Client: The target is the large ribosomal subunit protein bL33m, from Opisthokonta, possibly just one domain of it.

Target sequence: MFLTTVNLAAKAKSKYILVQLVSAAGTGYTANRVRLRLAEKLVMLKHDPIVNKHVLFHEKKKIRSV

The starting design is an 80-residue minibinder: SIVEAFIEDSIYQMEEIAGPDSPNGRVVRRHVADFRGKPRTPRPFIDMLDGLLAEVDPDDEMLVLFIRSAREQAEEELQQ

Backbone model:
Amino acid sequence: MFLTTVNLAAKAKSKYILVQLVSAAGTGYTANRVRLRLAEKLVMLKHDPIVNKHVLFHEKKKIRSV
Amino acid sequence: SIVEAFIEDSIYQMEEIAGPDSPNGRVVRRHVADFRGKPRTPRPFIDMLDGLLAEVDPDDEMLVLFIRSAREQAEEELQQ
Repeated sequence: MFLTTVNLAAKAKSKYILVQLVSAAGTGYTANRVRLRLAEKLVMLKHDPIVNKHVLFHEKKKIRSV
Repeated sequence: SIVEAFIEDSIYQMEEIAGPDSPNGRVVRRHVADFRGKPRTPRPFIDMLDGLLAEVDPDDEMLVLFIRSAREQAEEELQQ
């Protein structure tokens, strides 16, 4: 039980992931969001301060999980 | 500025993650309120994040993950 209990706690804590969203304006500007690991990849309208416009941000990669 | 936009977005996300009526939500809002009187630059922001990490209930895994990520990013800005 002792190793299994620790491993289950670790898996329960990793149900969230931190993801990088990248501006579709091609500016290289990024923003981070937390989502459930099993949720669909994020797409959202967000302000890009480099072009000073609201543009689509697309999920690029997982940064880390808990 | 880009740094100010990062700080504002990070604050917005921390409040969303913690939720308005949770114990951690109250902690986040208190620290954010204290921060509003300070420059929106990396050092005061890192200090706020350190205070949050010391006080929030760490069982809120999503909040802790986000705070640590934001702190890492703010540290990179300090070294610019």

How does it sit on the target?

Consultant: It has no placement that can be trusted, so there are no starting contacts to describe. The structures here are models, and every effect on binding drawn from them is a prediction. Each step mutates the best design so far, the parent, and is compared with it.

Client: What does D9N do to the binder?

Consultant: It is predicted to diminish binding. Asparagine keeps roughly the shape of this helix 1 aspartate but drops its negative charge. The target is rich in lysine and arginine, so that charge may be useful, though neither version settles into a pose that could show it.

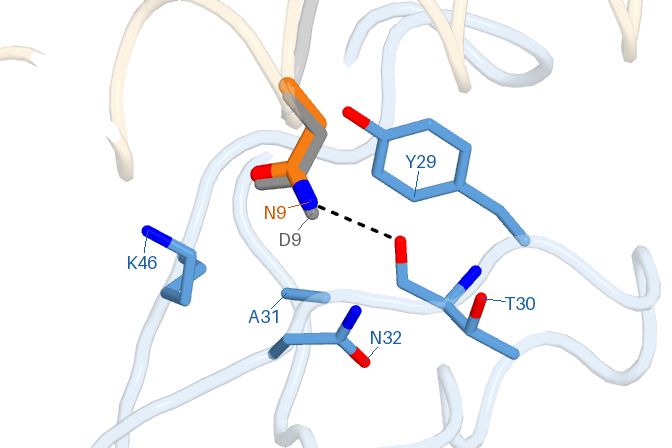
Binder mutation D9N near target Y29, N32 and K46, with the old binder laid onto the new pose, the old side chain gray, the new one orange and target residues blue. The close-ups each come from a single predicted structure, whose polar contacts are dashed; the discussion ignores those that don't recur across predictions.

Client: And M62K+S69Y, in helix 4?

Consultant: The modelled interface deteriorates. A flexible, greasy methionine becomes a charged lysine, and a small serine becomes a bulky aromatic. The binder's placement remains uncertain, and the loss can't be assigned to either mutation.

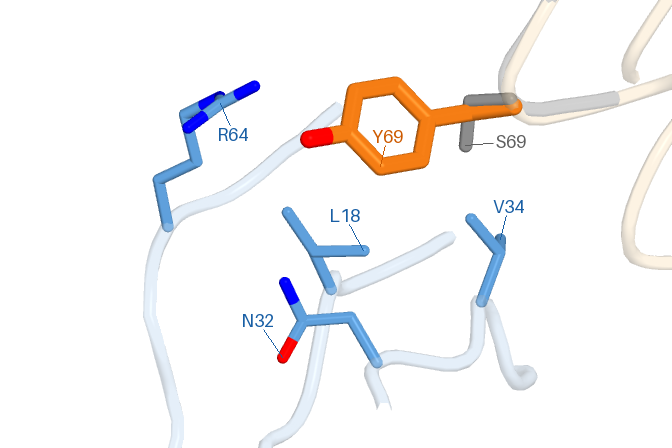
Binder mutation S69Y near target L18, N32, V34 and R64, with the old binder laid onto the new pose.

Client: How does E61Y fare?

Consultant: This one is expected to reduce affinity. Tyrosine offers a ring for packing in helix 4, at the cost of an acidic side chain. No dependable contacts emerge to tell which change matters.

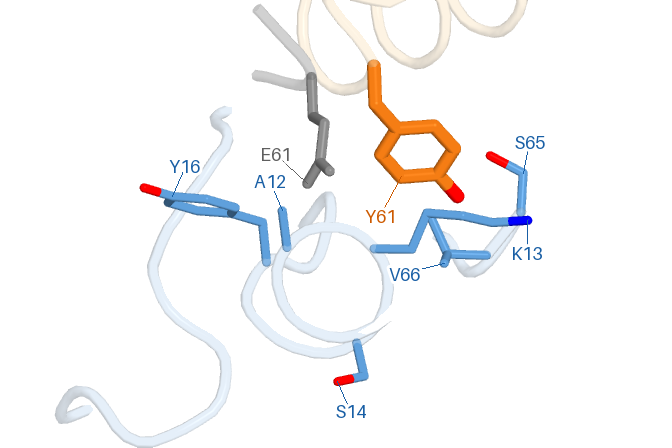
Binder mutation E61Y with target K13, Y16, S65 and V66.

Client: What about M62A+L65F?

Consultant: The pair is predicted to diminish binding. It trims one side chain and enlarges another about a turn along helix 4. The surface stays hydrophobic while changing shape, but the binder still finds no definite position on the target.

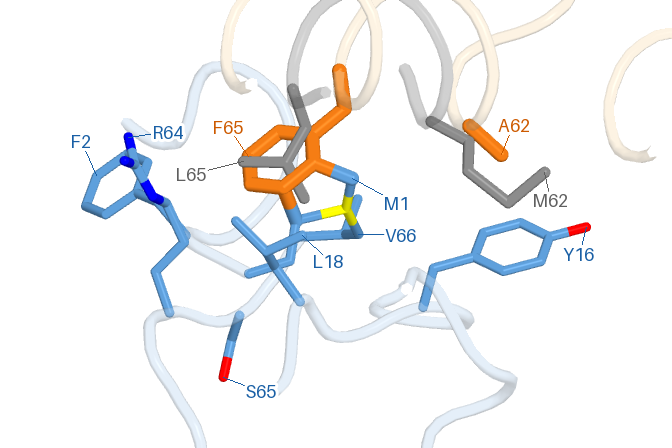
Binder mutations M62A+L65F with target Y16, L18, R64 and V66.

Client: Back in helix 1, what comes of I2Y+D9W?

Consultant: Affinity is expected to fall. Large aromatics replace an isoleucine and an aspartate. Rings like these can bury a lot of surface given a matching hollow, but no reliable pose shows them finding one.

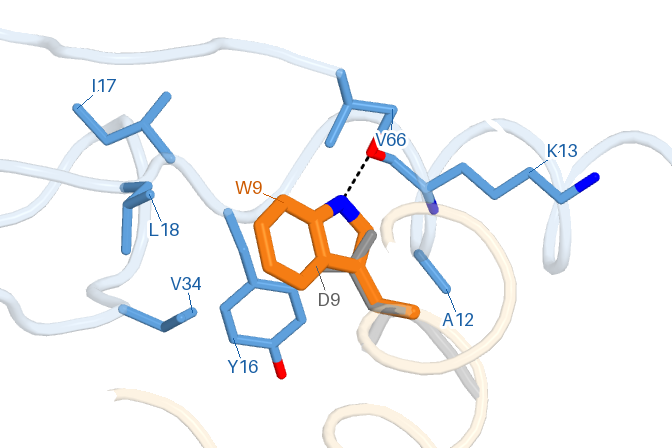
Binder mutation D9W near target Y16, I17, L18 and V34, with the old binder laid onto the new pose.

Client: And D9E?

Consultant: The modelled interface deteriorates here too, again with no settled pose. Glutamate keeps the charge and extends it by one carbon, so charge alone can't account for the results at binder position 9. Aspartate's shorter reach may matter as well.

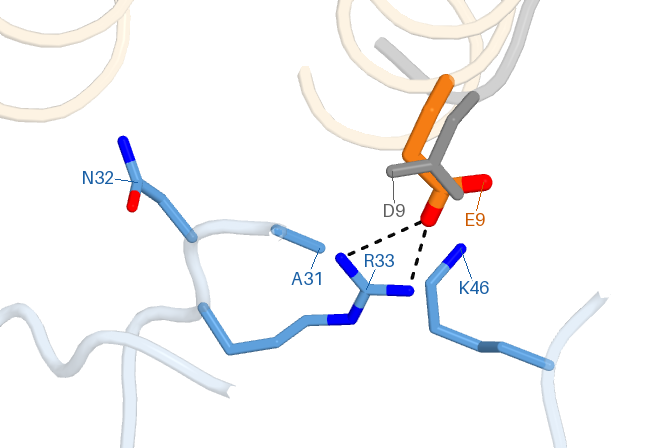
Binder mutation D9E with target A31, N32, R33 and K46.

Client: What happens with E61V+S69R?

Consultant: Together they are expected to reduce affinity. Helix 4 loses an acid and gains a base, which could be unwelcome beside a positively charged target. That is only an inference, since the docking is unresolved before and after.

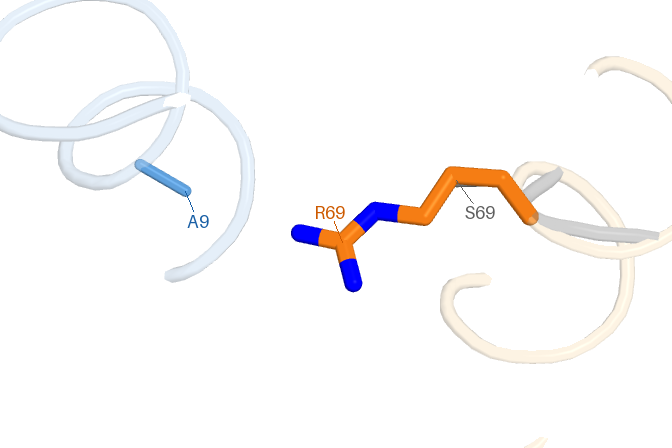
Binder mutation S69R near target A9, with the old binder laid onto the new pose.

Client: How about F6Y?

Consultant: It is predicted to diminish binding. The only addition is a hydroxyl on a helix 1 ring. Such a group is costly to bury without a hydrogen-bond partner, but there are no trustworthy contacts to explain the result.

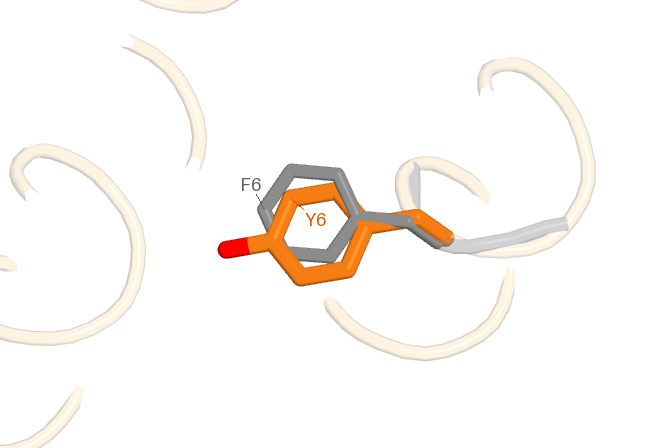
Binder mutation F6Y, with the old binder laid onto the new pose and no target residue close enough to draw.

Client: What does L65Q give?

Consultant: The modelled interface deteriorates. A polar amide replaces a hydrophobic side chain in helix 4. The binder may need a nonpolar surface there, although its position on the target is still undetermined.

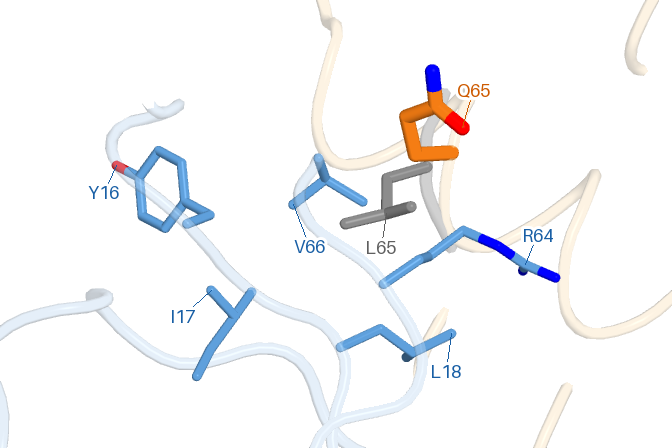
Binder mutation L65Q with target Y16, I17, L18, R64 and V66.

Client: And I11L?

Consultant: Predicted binding is essentially unchanged. The swap moves a branch within a hydrophobic side chain of helix 1, and the pose stays uncertain. It isn't carried forward.

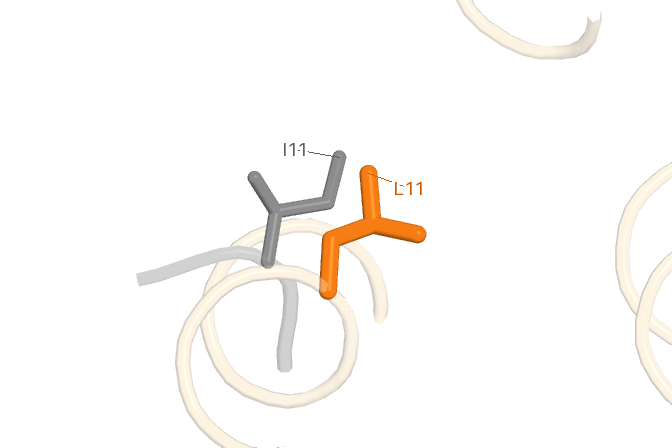
Binder mutation I11L, with no target residue close enough to draw.

Client: Where does Q73E leave things?

Consultant: It is expected to reduce affinity. In helix 4, an amide that can both donate and accept hydrogen bonds becomes a charged acceptor. No firm pose explains the loss, but adding negative charge is evidently no general recipe for this basic target.

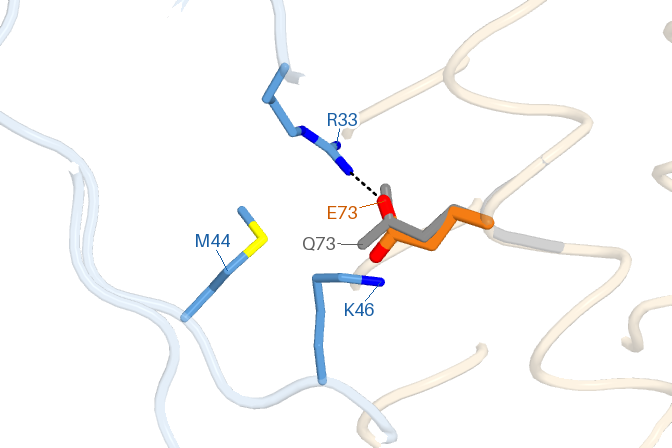
Binder mutation Q73E near target R33, M44 and K46, with the old binder laid onto the new pose.

Client: What about I17R on the binder?

Consultant: Binding is predicted to diminish. A compact hydrophobic residue in helix 1 becomes long and positively charged. Lost packing or charge repulsion could be responsible, and without a credible pose neither can be confirmed. The starting design remains the parent.

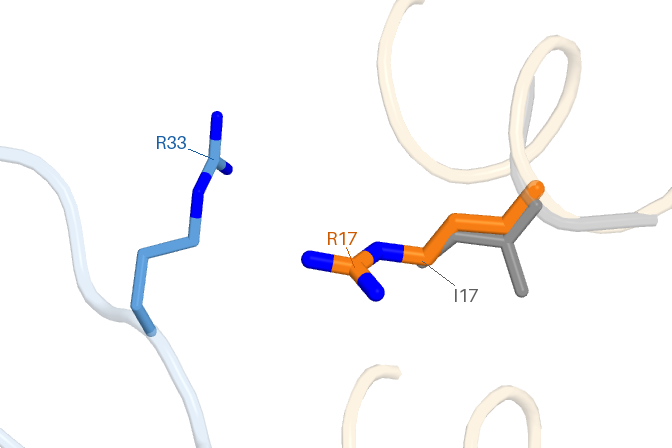
Binder mutation I17R near target R33, with the old binder laid onto the new pose.

Client: What is the result of M62A+S69V?

Consultant: The modelled interface improves greatly, and this design becomes the parent. The binder now takes a defined position, with helix 4 lying against the target's strands. Binder A62 rests on target Y16, while binder V69 nestles against target L18, I63 and R64. Between the two, binder L65 touches target Y16, I17, L18, R64, S65 and V66.

Valine offers a small nonpolar surface that serine lacks, plausibly suiting the target's leucine and isoleucine, and alanine may let the helix draw closer to the tyrosine. Neither mutation is tested alone, so the credit is shared. M62A also appears in the unsuccessful pairing with L65F, so its company seems to matter.

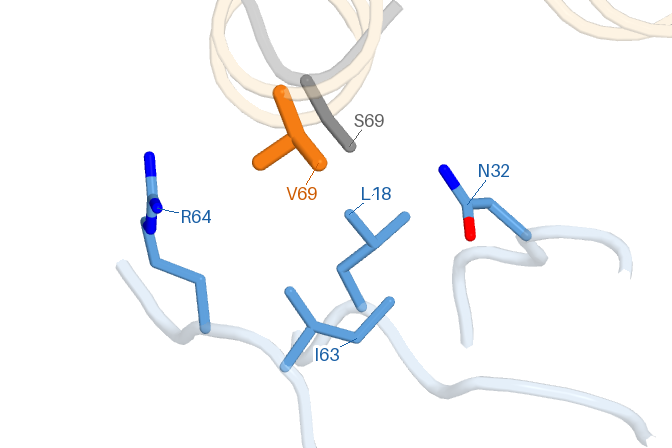
Binder mutation S69V with target L18, N32, I63 and R64.

Client: On that parent, what does L65M do?

Consultant: It is predicted to boost binding substantially, and it is carried into the new parent. Binder M65 keeps the leucine's contacts with target Y16, I17, L18, R64, S65 and V66, and also reaches target V34. Methionine is longer, unbranched and flexible, so it probably molds itself to this patch of strands more fully. That reading also fits the earlier loss with polar glutamine, which has similar reach but lacks the greasy character.

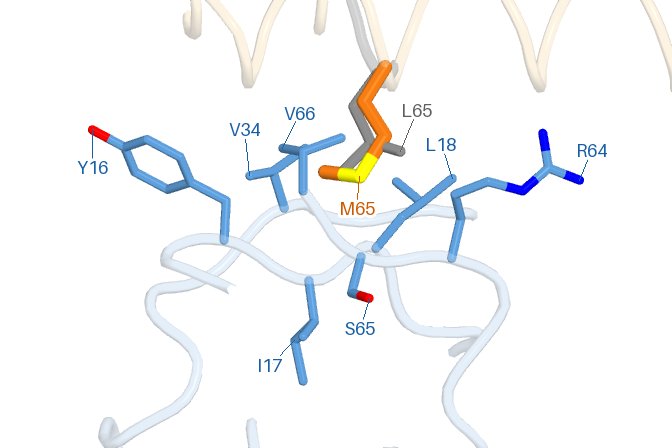
Binder mutation L65M with target Y16, I17, L18, V34, R64, S65 and V66.

Client: And E77M, farther along helix 4?

Consultant: Expected affinity stays about level, so the parent stands. Neither the glutamate nor the methionine makes lasting contact with the target. A hydrophobic side chain presumably has little to offer where there is nothing to bury it against.

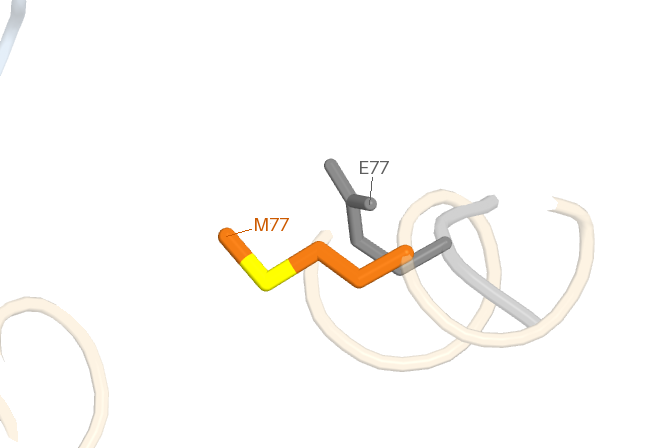
Binder mutation E77M, with no target residue close enough to draw.

Client: What about I11M?

Consultant: The modelled interface is much the same, and the mutation is left behind. This helix 1 position has no consistent contact with the target as either isoleucine or methionine. That agrees with the neutral result for leucine there.

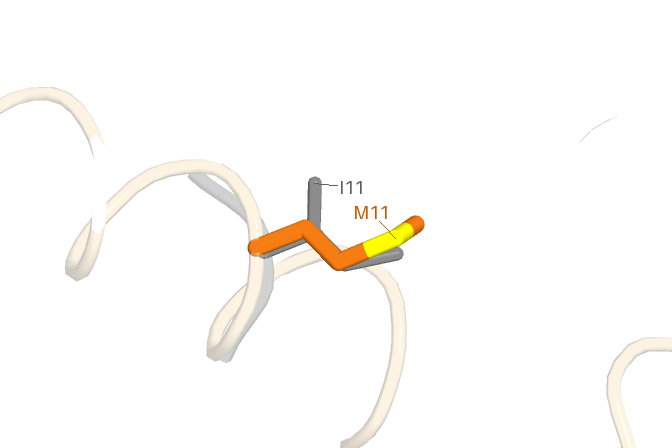
Binder mutation I11M, with no target residue close enough to draw.

Client: How does Q13M+M65F turn out?

Consultant: It is expected to reduce affinity sharply. In the parent, binder Q13 in helix 1 leans on target R33, and binder M65 spreads across the patch around target Y16, L18 and V34. With both mutated, the binder no longer holds a reliable pose at all.

A rigid ring may fit poorly where methionine can bend, and the earlier pair containing F65 also loses ground. Phenylalanine is never tested alone, though, and removing the glutamine's polar amide beside an arginine could contribute. The parent is retained.

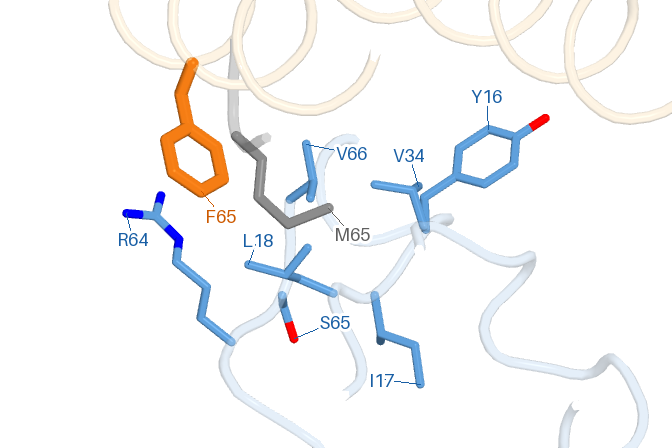
Binder mutation M65F with target Y16, I17, L18, V34, R64, S65 and V66.

Client: And Q73R?

Consultant: This step is predicted to diminish binding, so it is dropped. Binder Q73 forms a hydrogen bond with target N32, whereas the arginine keeps no steady hold on the target. Glutamine's neutral amide appears to have the right length and chemistry to pair with asparagine. Glutamate's earlier loss is consistent with that, though it comes from a parent with no defined pose.

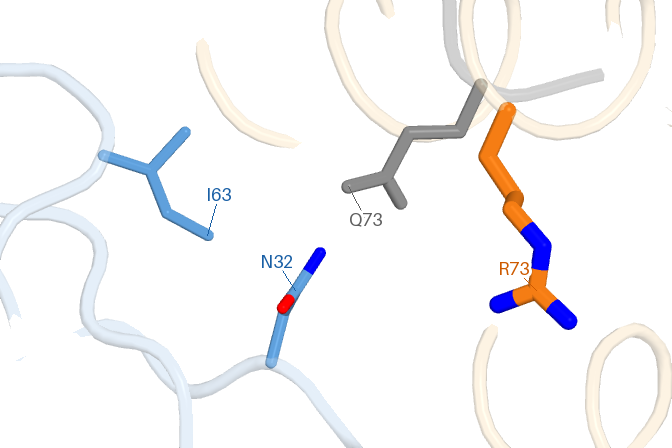
Binder mutation Q73R with target N32 and I63.

Client: Which design comes out best overall?

Consultant: The one carrying M62A+L65M+S69V. Its modelled interface is greatly improved over the start, and its pose is predicted with confidence.

Its sequence is: SIVEAFIEDSIYQMEEIAGPDSPNGRVVRRHVADFRGKPRTPRPFIDMLDGLLAEVDPDDEALVMFIRVAREQAEEELQQ

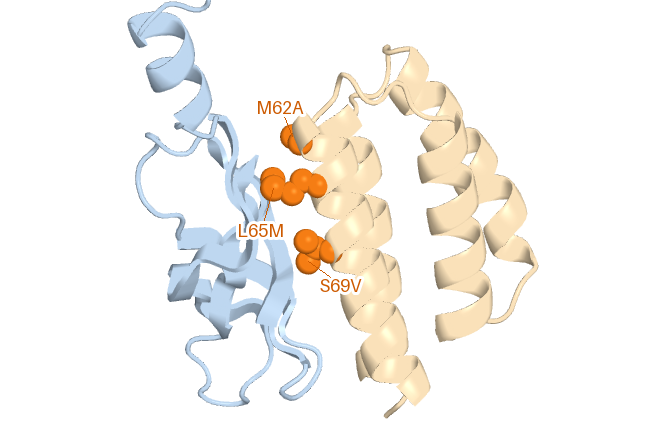
The whole final complex, with the target pale blue, the binder pale orange and the side chains that differ from the start as orange spheres.

Client: So what does this target want from a binder?

Consultant: The predictions favor a mostly nonpolar face of helix 4 laid across the target's strands. At its center, binder position 65 does best with flexible methionine, spanning target Y16 to L18, V34 and R64 to V66. Small side chains flank it, favored as a pair: binder A62 against target Y16, and binder V69 against target L18, I63 and R64. Binder F66, never varied, adds packing with target L18, N32 and V34, and binder E61 touches target V66.

Helix 1 supplies the rest of the packing. Binder I2 meets the target's loop residues Y29, P49 and I50, binder A5 meets target P49, binder Q13 lies against target R33, and binder I17 against target V34.

Around this, the models favor precisely placed polar groups. Binder D9 forms salt bridges with target R33 and K46, which may explain in hindsight why its replacements fare poorly. Binder E72 pairs with target R64, and binder Q73 hydrogen-bonds to target N32.

The predictions argue against a polar residue at binder position 65, a charge of either sign at 73, arginine at 17, tyrosine at 6 or 61, and replacing the aspartate at 9. Most of those warnings come from designs without a settled pose. Phenylalanine at 65 and tyrosine or arginine at 69 are suspect too, though seen only in pairs. The swaps at binder positions 11 and 77, which make no steady contact with the target, offer no predicted gain.